# Reshaping a nanobody against NlpE

The target is the copper resistance protein NlpE from Bizionia arctica, or possibly one domain of it. The site spans several strands and adjoining loops, mixing hydrophobic side chains with polar and acidic ones.

Target sequence: MLIGILFISCDKNDDEPSDCGCNSETNYTITETDSLIGKIYYRSQNSTYNNLYSIIYKEVQYSNSSTFMIVCNEDFLNNEFEDIKNSGESVEVKFSGDLKSICEKPNGPADISYYRIILTSIERL

Starting nanobody: EVQLVESGGGVVQPGGSLRLSCAASGSISSDNHMAWYRQAPGKQRELVALITSSGSTDSADSVKGRFTISRVNAKDTVYLQMNSLRPEDTALYYCYMVERVGFRQKPYWGQGTLVTVSS

Here is the predicted structure of the unmutated complex.
Amino acid sequence: MLIGILFISCDKNDDEPSDCGCNSETNYTITETDSLIGKIYYRSQNSTYNNLYSIIYKEVQYSNSSTFMIVCNEDFLNNEFEDIKNSGESVEVKFSGDLKSICEKPNGPADISYYRIILTSIERL
Amino acid sequence: EVQLVESGGGVVQPGGSLRLSCAASGSISSDNHMAWYRQAPGKQRELVALITSSGSTDSADSVKGRFTISRVNAKDTVYLQMNSLRPEDTALYYCYMVERVGFRQKPYWGQGTLVTVSS
């Protein structure tokens, strides 16, 4: 009899890794009909989420409040964003996908929200 | 719908102090941030200070050490204690709240309270 899976969360005191990240349950779904527009950029700092694409979604006028969606399935981008990886600039995209909880919040301003996203569509504007 | 009501603005001398209050009323989720923004004539609205429901704060570099934001969650009220006021602090001060609804952010703005720092 094969005894199972031993996932050791040795010293976590308030989070369970299986409840977050790219393989966790979808919290929210953004559809193509939602017509959301964000800015995609490449994260190049030293952290757990560096060297990944992220989409900044900002819907609140006149404030600093924003939502960062860190891409899970970068193969979906099909190398169409290599230019911004090298330039460090951002570009507008129309996108859809499934939002997941992050496991560890990056350091940053308190009015930024973070998610992981599995993209289901993306269009460079 | 949430309503924000500011009070405490007025005219004050340079070096003086003033305390702004903002009361939020209505159906408010516990997952929110409250803040003070300000807008001087001819300038863009800028963040002054922000506080989360858990008590974490951020503030603009221009006011650090002089302005202190605080909140009383049981009253849904935020305060801005402004000390060592300068003429460049003259602005319309807006109370701001954003509540998280799913992944979306729902903002609320007050009408503003005027602070004038002059002799």

All structures and binding outcomes here are computational predictions, and none has been measured. Numbering is sequential along each chain, not by an antibody scheme.

At the start, CDR3 supplies most contacts. Its Phe103 lies in a hydrophobic patch formed by target Tyr28, Ile30, Leu36, Met69, Leu99 and Tyr115, while the framework meets the target loop around Tyr62.

## Trial 1: arginine 100 to leucine, phenylalanine 103 to tyrosine

These CDR3 changes are predicted to improve binding over the start. Tyr103 keeps the hydrophobic contacts, adds target Tyr57 and makes a backbone hydrogen bond to target Thr67. Leu100 gives up arginine's hydrogen bond to target Ser113 and only grazes it. Fuller aromatic packing may explain the gain, though neither change is tested alone. This becomes the working design.

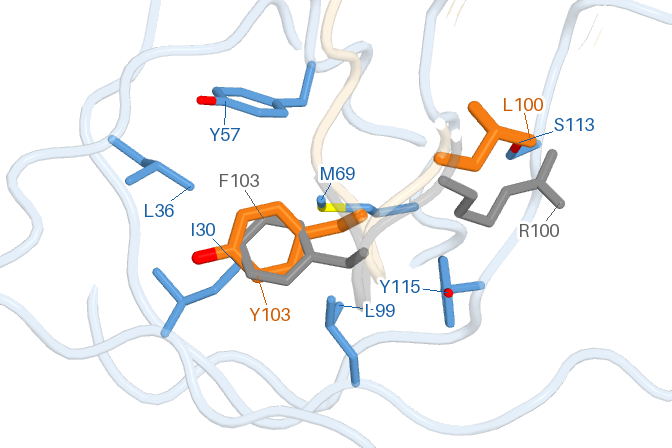
Arginine 100 to leucine and phenylalanine 103 to tyrosine, old side chains gray and new orange, with target residues including Tyr57 and Ser113 in blue. In every panel, a dashed line is a polar contact in that particular model; a bond that most other predictions lack is treated as absent in the text.

## Trial 2: tyrosine 96 to arginine, leucine 100 to arginine

The two arginines score far below the working design and are dropped. In CDR3, Arg96 trades tyrosine's hydrogen bonds to target Ser63 and Ser65 for bonds to the backbone of Gln61 and Tyr62. Arg100 bonds to target Asp111 and Ser113. The pose shifts, and binder His33 and Tyr37 lose hydrogen bonds, which may outweigh the new ones.

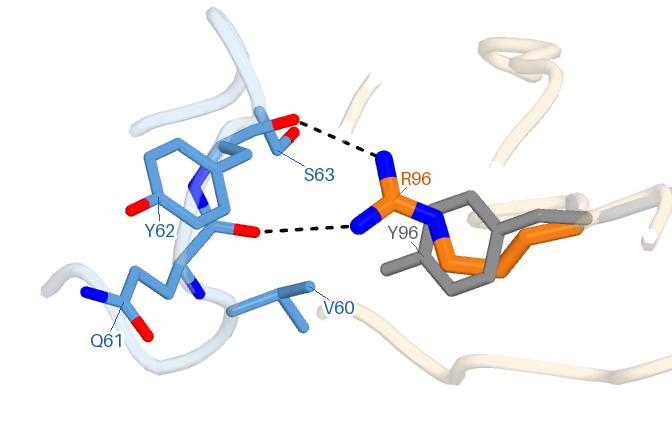
Tyrosine 96 to arginine near target Gln61, Tyr62 and Ser63, with the old binder laid onto the new pose.

## Trial 3: leucine 50 to tyrosine, glycine 102 to arginine, tyrosine 103 to arginine

Predicted binding is greatly reduced by this trio, which is discarded. Leu50 in CDR2 normally rests against target Ala110 and Asp111, and the backbone of Gly102 in CDR3 bonds to target Tyr115. The variant has no reliable pose, but putting a charge into the hydrophobic patch at 103 is plausibly costly.

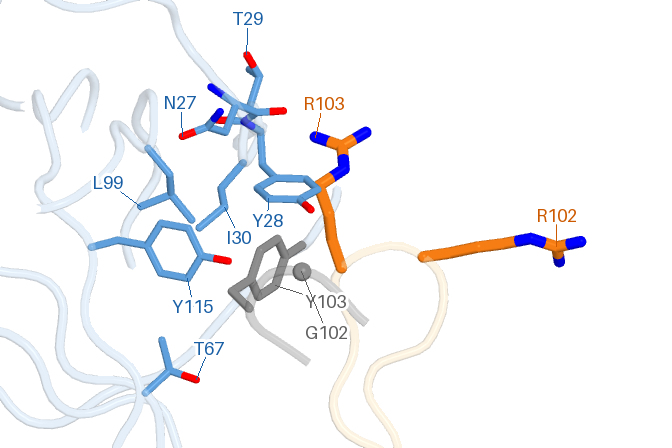
Glycine 102 and tyrosine 103 to arginine, overlaid on the earlier pose near target Tyr28, Ile30 and Tyr115.

## Trial 4: valine 98 to isoleucine, glycine 102 to serine, arginine 104 to tyrosine

This CDR3 set is computed to be strongly unfavorable, so the working design stands. Val98 only brushes target Ser65, whereas Arg104 forms a salt bridge with target Glu59 that tyrosine cannot replace. That loss is a reasonable suspect, although the new contacts are uncertain.

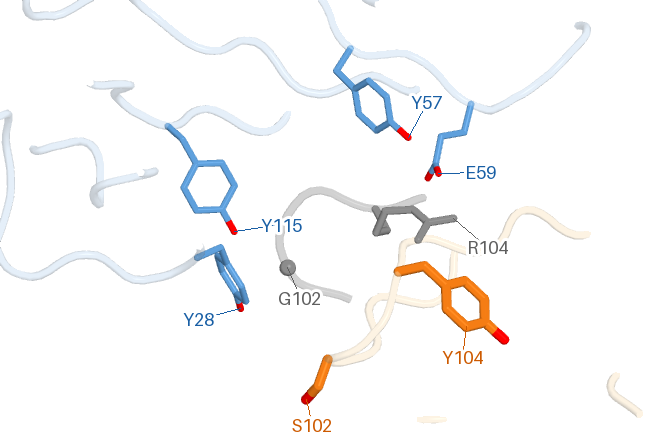
Glycine 102 to serine and arginine 104 to tyrosine, overlaid on the earlier pose near target Glu59 and Tyr115.

## Trial 5: histidine 33 to isoleucine, tyrosine 103 to phenylalanine, glutamine 105 to lysine

These three changes leave predicted binding essentially unchanged and are not kept. In CDR1, Ile33 replaces a hydrogen bond to target Ala110 with packing. Phe103 loses target Tyr57 and Thr67. In CDR3, Lys105 exchanges glutamine's side-chain bonds to target Tyr57, Glu59 and Thr67 for bonds to Asp111 and Ser113. Gains and losses seem to cancel.

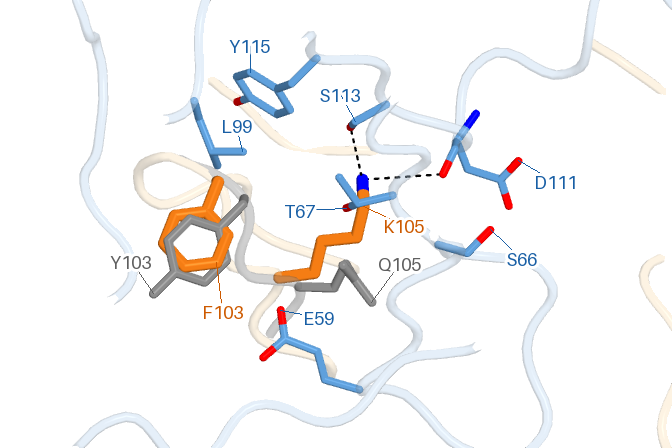
Tyrosine 103 to phenylalanine and glutamine 105 to lysine, with target Glu59, Thr67, Asp111 and Ser113.

## Trial 6: aspartate 31 to asparagine

With this single CDR1 change, the nanobody is predicted to bind better, and Asn31 joins the working design. The contacts do not explain it: neither residue steadily touches the target, and binder Tyr37 loses a hydrogen bond to target Ser63. Removing a negative charge may suit this acidic target.

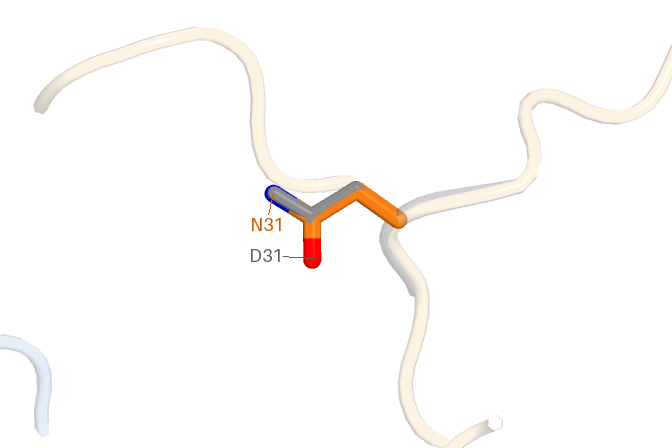
Aspartate 31 to asparagine, with no target residue close enough to draw.

## Trial 7: histidine 33 to isoleucine, tyrosine 103 to phenylalanine, glutamine 105 to lysine

Repeated alongside Asn31, the changes of trial 5 score far below the working design and are dropped. The hydrogen-bonding side chains of His33 and Gln105 are again replaced, and now no dependable pose emerges. Why Asn31 should matter so much is unclear, so the earlier tolerance deserves caution.

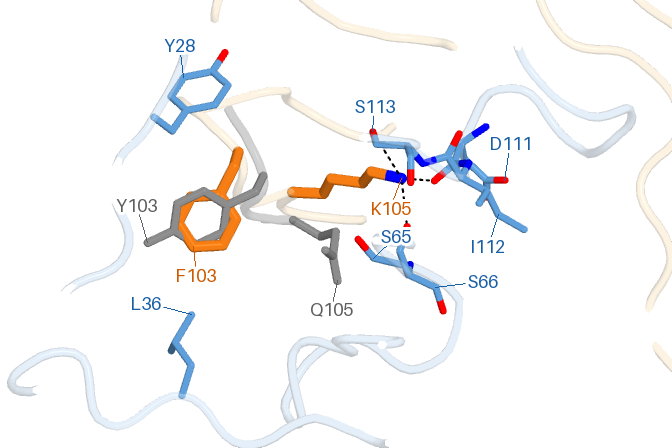
Tyrosine 103 to phenylalanine and glutamine 105 to lysine, with target Tyr28, Leu36, Ser66 and Asp111.

## Trial 8: aspartate 58 to methionine, glutamine 105 to leucine

This pair is predicted to bind much worse and is set aside. Asp58 in CDR2 bonds to the backbone of target Ala110, and the Gln105 amide to target Thr67 and the backbone of Tyr57 and Glu59. The variant cannot be placed confidently, perhaps because nonpolar side chains cannot supply those bonds.

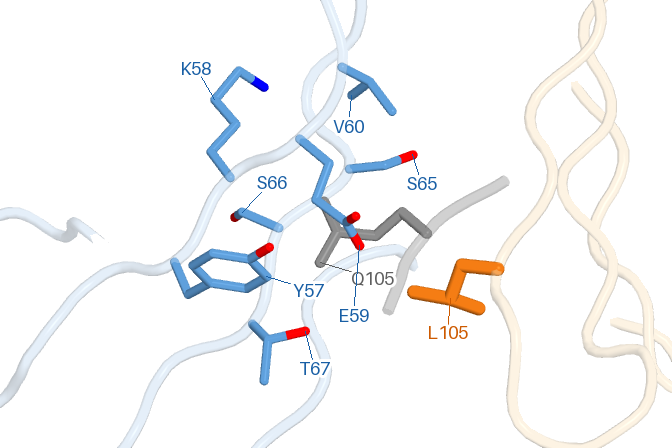
Glutamine 105 to leucine, overlaid on the earlier pose near target Tyr57, Glu59 and Thr67.

## Trial 9: tyrosine 96 to serine, glutamine 105 to lysine

Together, these changes sharply reduce predicted binding, and neither is kept. Serine is probably too short to reproduce tyrosine's bonds to target Ser63 and Ser65, and lysine's side chain cannot accept hydrogen bonds as glutamine's can. Without a trustworthy pose, both explanations are tentative.

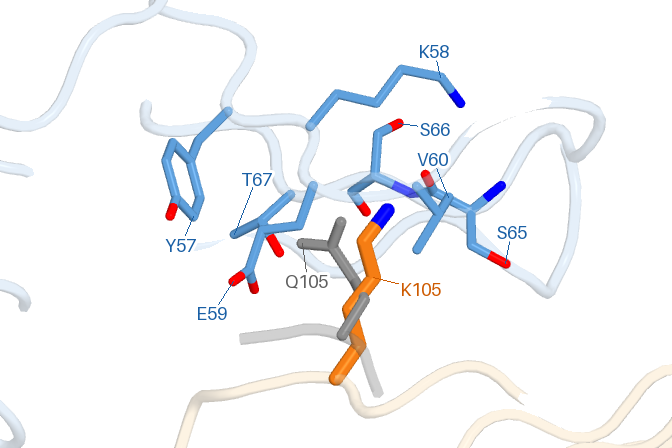
Glutamine 105 to lysine, overlaid on the earlier pose near target Glu59, Ser65 and Thr67.

## Trial 10: leucine 100 to glycine, arginine 104 to lysine, proline 107 to aspartate

The combination scores far below the working design, which stays. Lysine keeps the charge facing target Glu59 but lacks arginine's geometry. Introducing glycine while removing Pro107, which rests on target Val60, could also loosen CDR3. No settled pose distinguishes these possibilities.

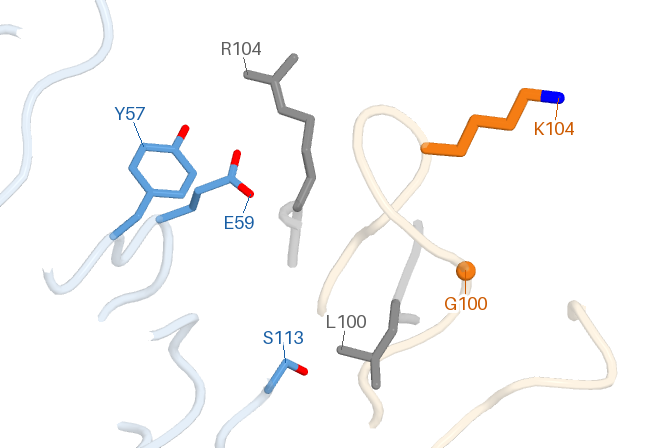
Leucine 100 to glycine and arginine 104 to lysine, overlaid on the earlier pose near target Tyr57, Glu59 and Ser113.

## Trial 11: tyrosine 103 to leucine, proline 107 to isoleucine

These aliphatic replacements are computed to be very unfavorable and are discarded. The binding mode is unresolved. Leucine may cover too little of the patch that tyrosine spans, and isoleucine may alter the loop beside target Val60.

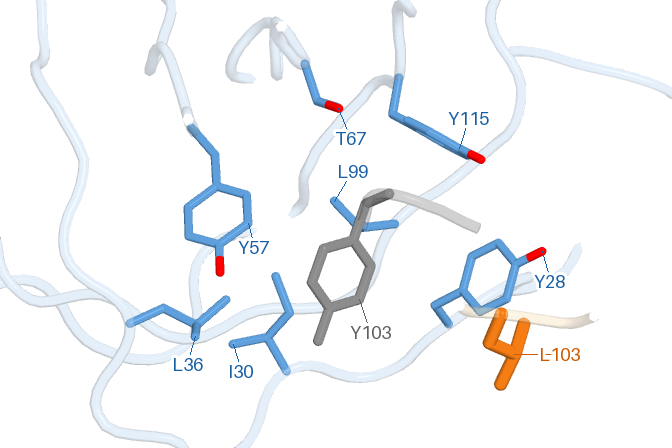
Tyrosine 103 to leucine, overlaid on the earlier pose near target Tyr28, Ile30 and Leu99.

## Trial 12: leucine 100 to histidine, glycine 102 to methionine, tyrosine 103 to serine

Predicted binding falls steeply with these changes, and none is retained. There is no convincing pose, but serine would leave the hydrophobic patch largely uncovered, and methionine might disturb the backbone bond from position 102 to target Tyr115.

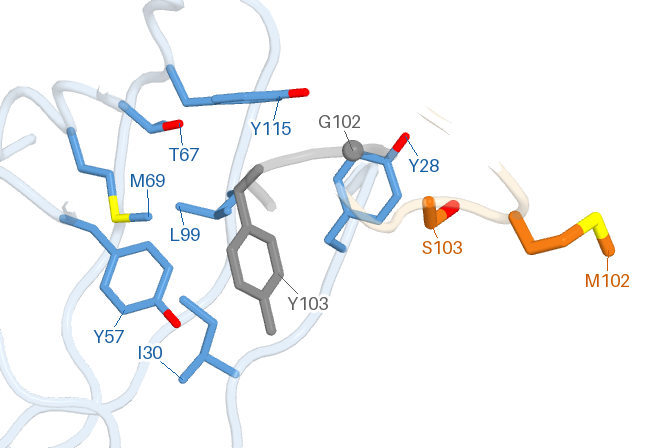
Glycine 102 to methionine and tyrosine 103 to serine, overlaid on the earlier pose near target Met69, Leu99 and Tyr115.

## Trial 13: glycine 102 to threonine, arginine 104 to tyrosine

This variant is predicted to bind far worse and is dropped. As in trial 4, its placement is uncertain, and it lacks both the charge that pairs with target Glu59 and the flexible glycine beside target Tyr115. Either loss could be responsible.

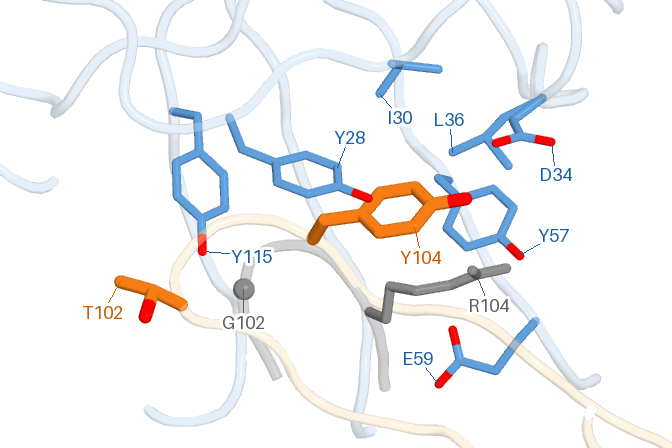
Glycine 102 to threonine and arginine 104 to tyrosine, with target Tyr57, Glu59 and Tyr115.

## Trial 14: aspartate 58 to tryptophan, tyrosine 103 to isoleucine

The pair is computed to be highly unfavorable, leaving the working design in place. Tryptophan puts bulk where aspartate bonds to target Ala110, and isoleucine takes the ring out of the hydrophobic patch. Both could hurt, though the modelled complex is too uncertain to tell.

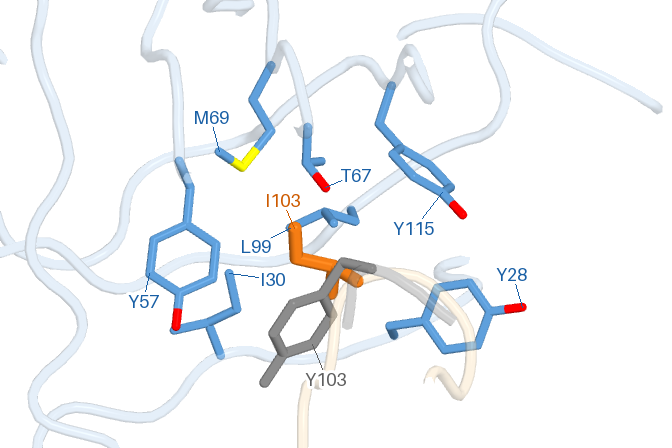
Tyrosine 103 to isoleucine, with target Tyr28, Met69 and Tyr115.

## Trial 15: histidine 33 to threonine, tyrosine 96 to asparagine, proline 107 to aspartate

Predicted binding is improved by these changes, and all three enter the working design. The pose shifts, gathering contacts around target Tyr62. Asn96 bonds to it in place of Ser63 and Ser65, Asp107 bonds to it while still touching target Val60, and binder Tyr37 and Val98 pack against it.

Thr33 loses the bond to target Ala110, and binder Arg45 leaves Tyr62, but the new arrangement apparently more than compensates. Asp107 also appears in trial 10, so that result was no verdict on aspartate alone.

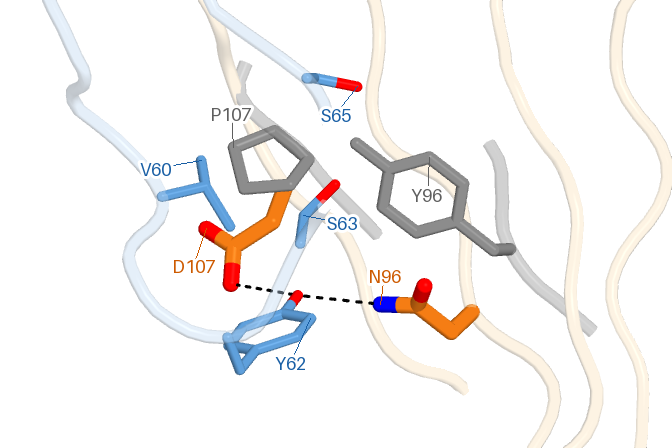
Tyrosine 96 to asparagine and proline 107 to aspartate, with target Val60, Tyr62, Ser63 and Ser65.

## Trial 16: leucine 100 to phenylalanine

Phenylalanine at 100 scores far below the working design and is not adopted. Leucine by now sits against target Asp111, Ile112 and Ser113. The ring loses Ile112 and reaches target Ser65 and Ser66, while binder Val98 loses target Tyr62 and Ser63. The extra bulk seems to disrupt neighbouring packing.

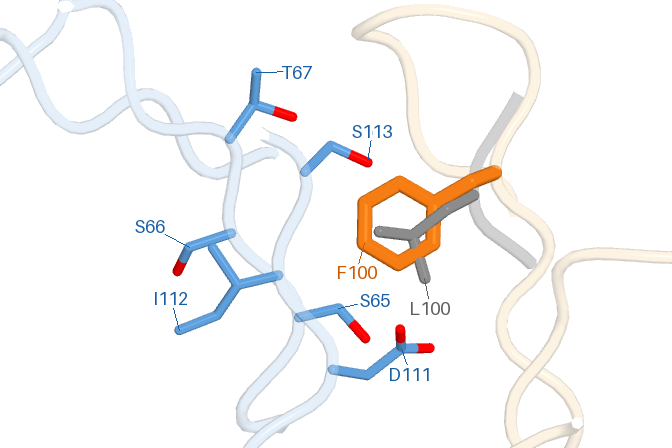
Leucine 100 to phenylalanine, with target Ser65, Ser66, Asp111, Ile112 and Ser113.

## The final design

The best design comes from trial 15. It carries Asn31, Thr33, Asn96, Leu100, Tyr103 and Asp107, has a confidently modelled interface, and is predicted to bind far better than the start.

Final sequence: EVQLVESGGGVVQPGGSLRLSCAASGSISSNNTMAWYRQAPGKQRELVALITSSGSTDSADSVKGRFTISRVNAKDTVYLQMNSLRPEDTALYYCNMVELVGYRQKDYWGQGTLVTVSS

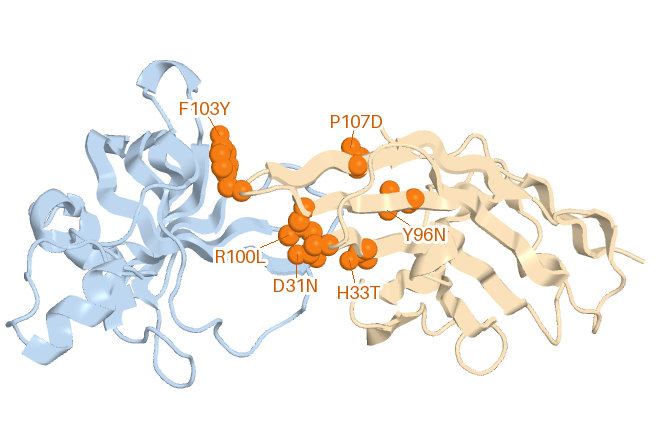
The final complex, target pale blue and binder pale orange, with side chains that differ from the start as orange spheres.

## What this target wants

The predictions favor a CDR3 with an aromatic residue at 103, tyrosine in the best design, covering the target's hydrophobic patch. Around it they favor Gly102 bonding to target Tyr115, Arg104 pairing with target Glu59, and Gln105 bonding to target Thr67 and nearby backbone. These preferences are inferred from combined changes.

At target Tyr62, they favor short polar partners at binder positions 96 and 107, with packing from Tyr37, Val98 and Trp109. Single changes support leucine over phenylalanine at 100 and asparagine over aspartate at 31.

The predictions argue against a non-aromatic residue at 103 and against replacing Gly102 or Arg104: every variant that does so, always alongside other changes, is computed to bind far worse.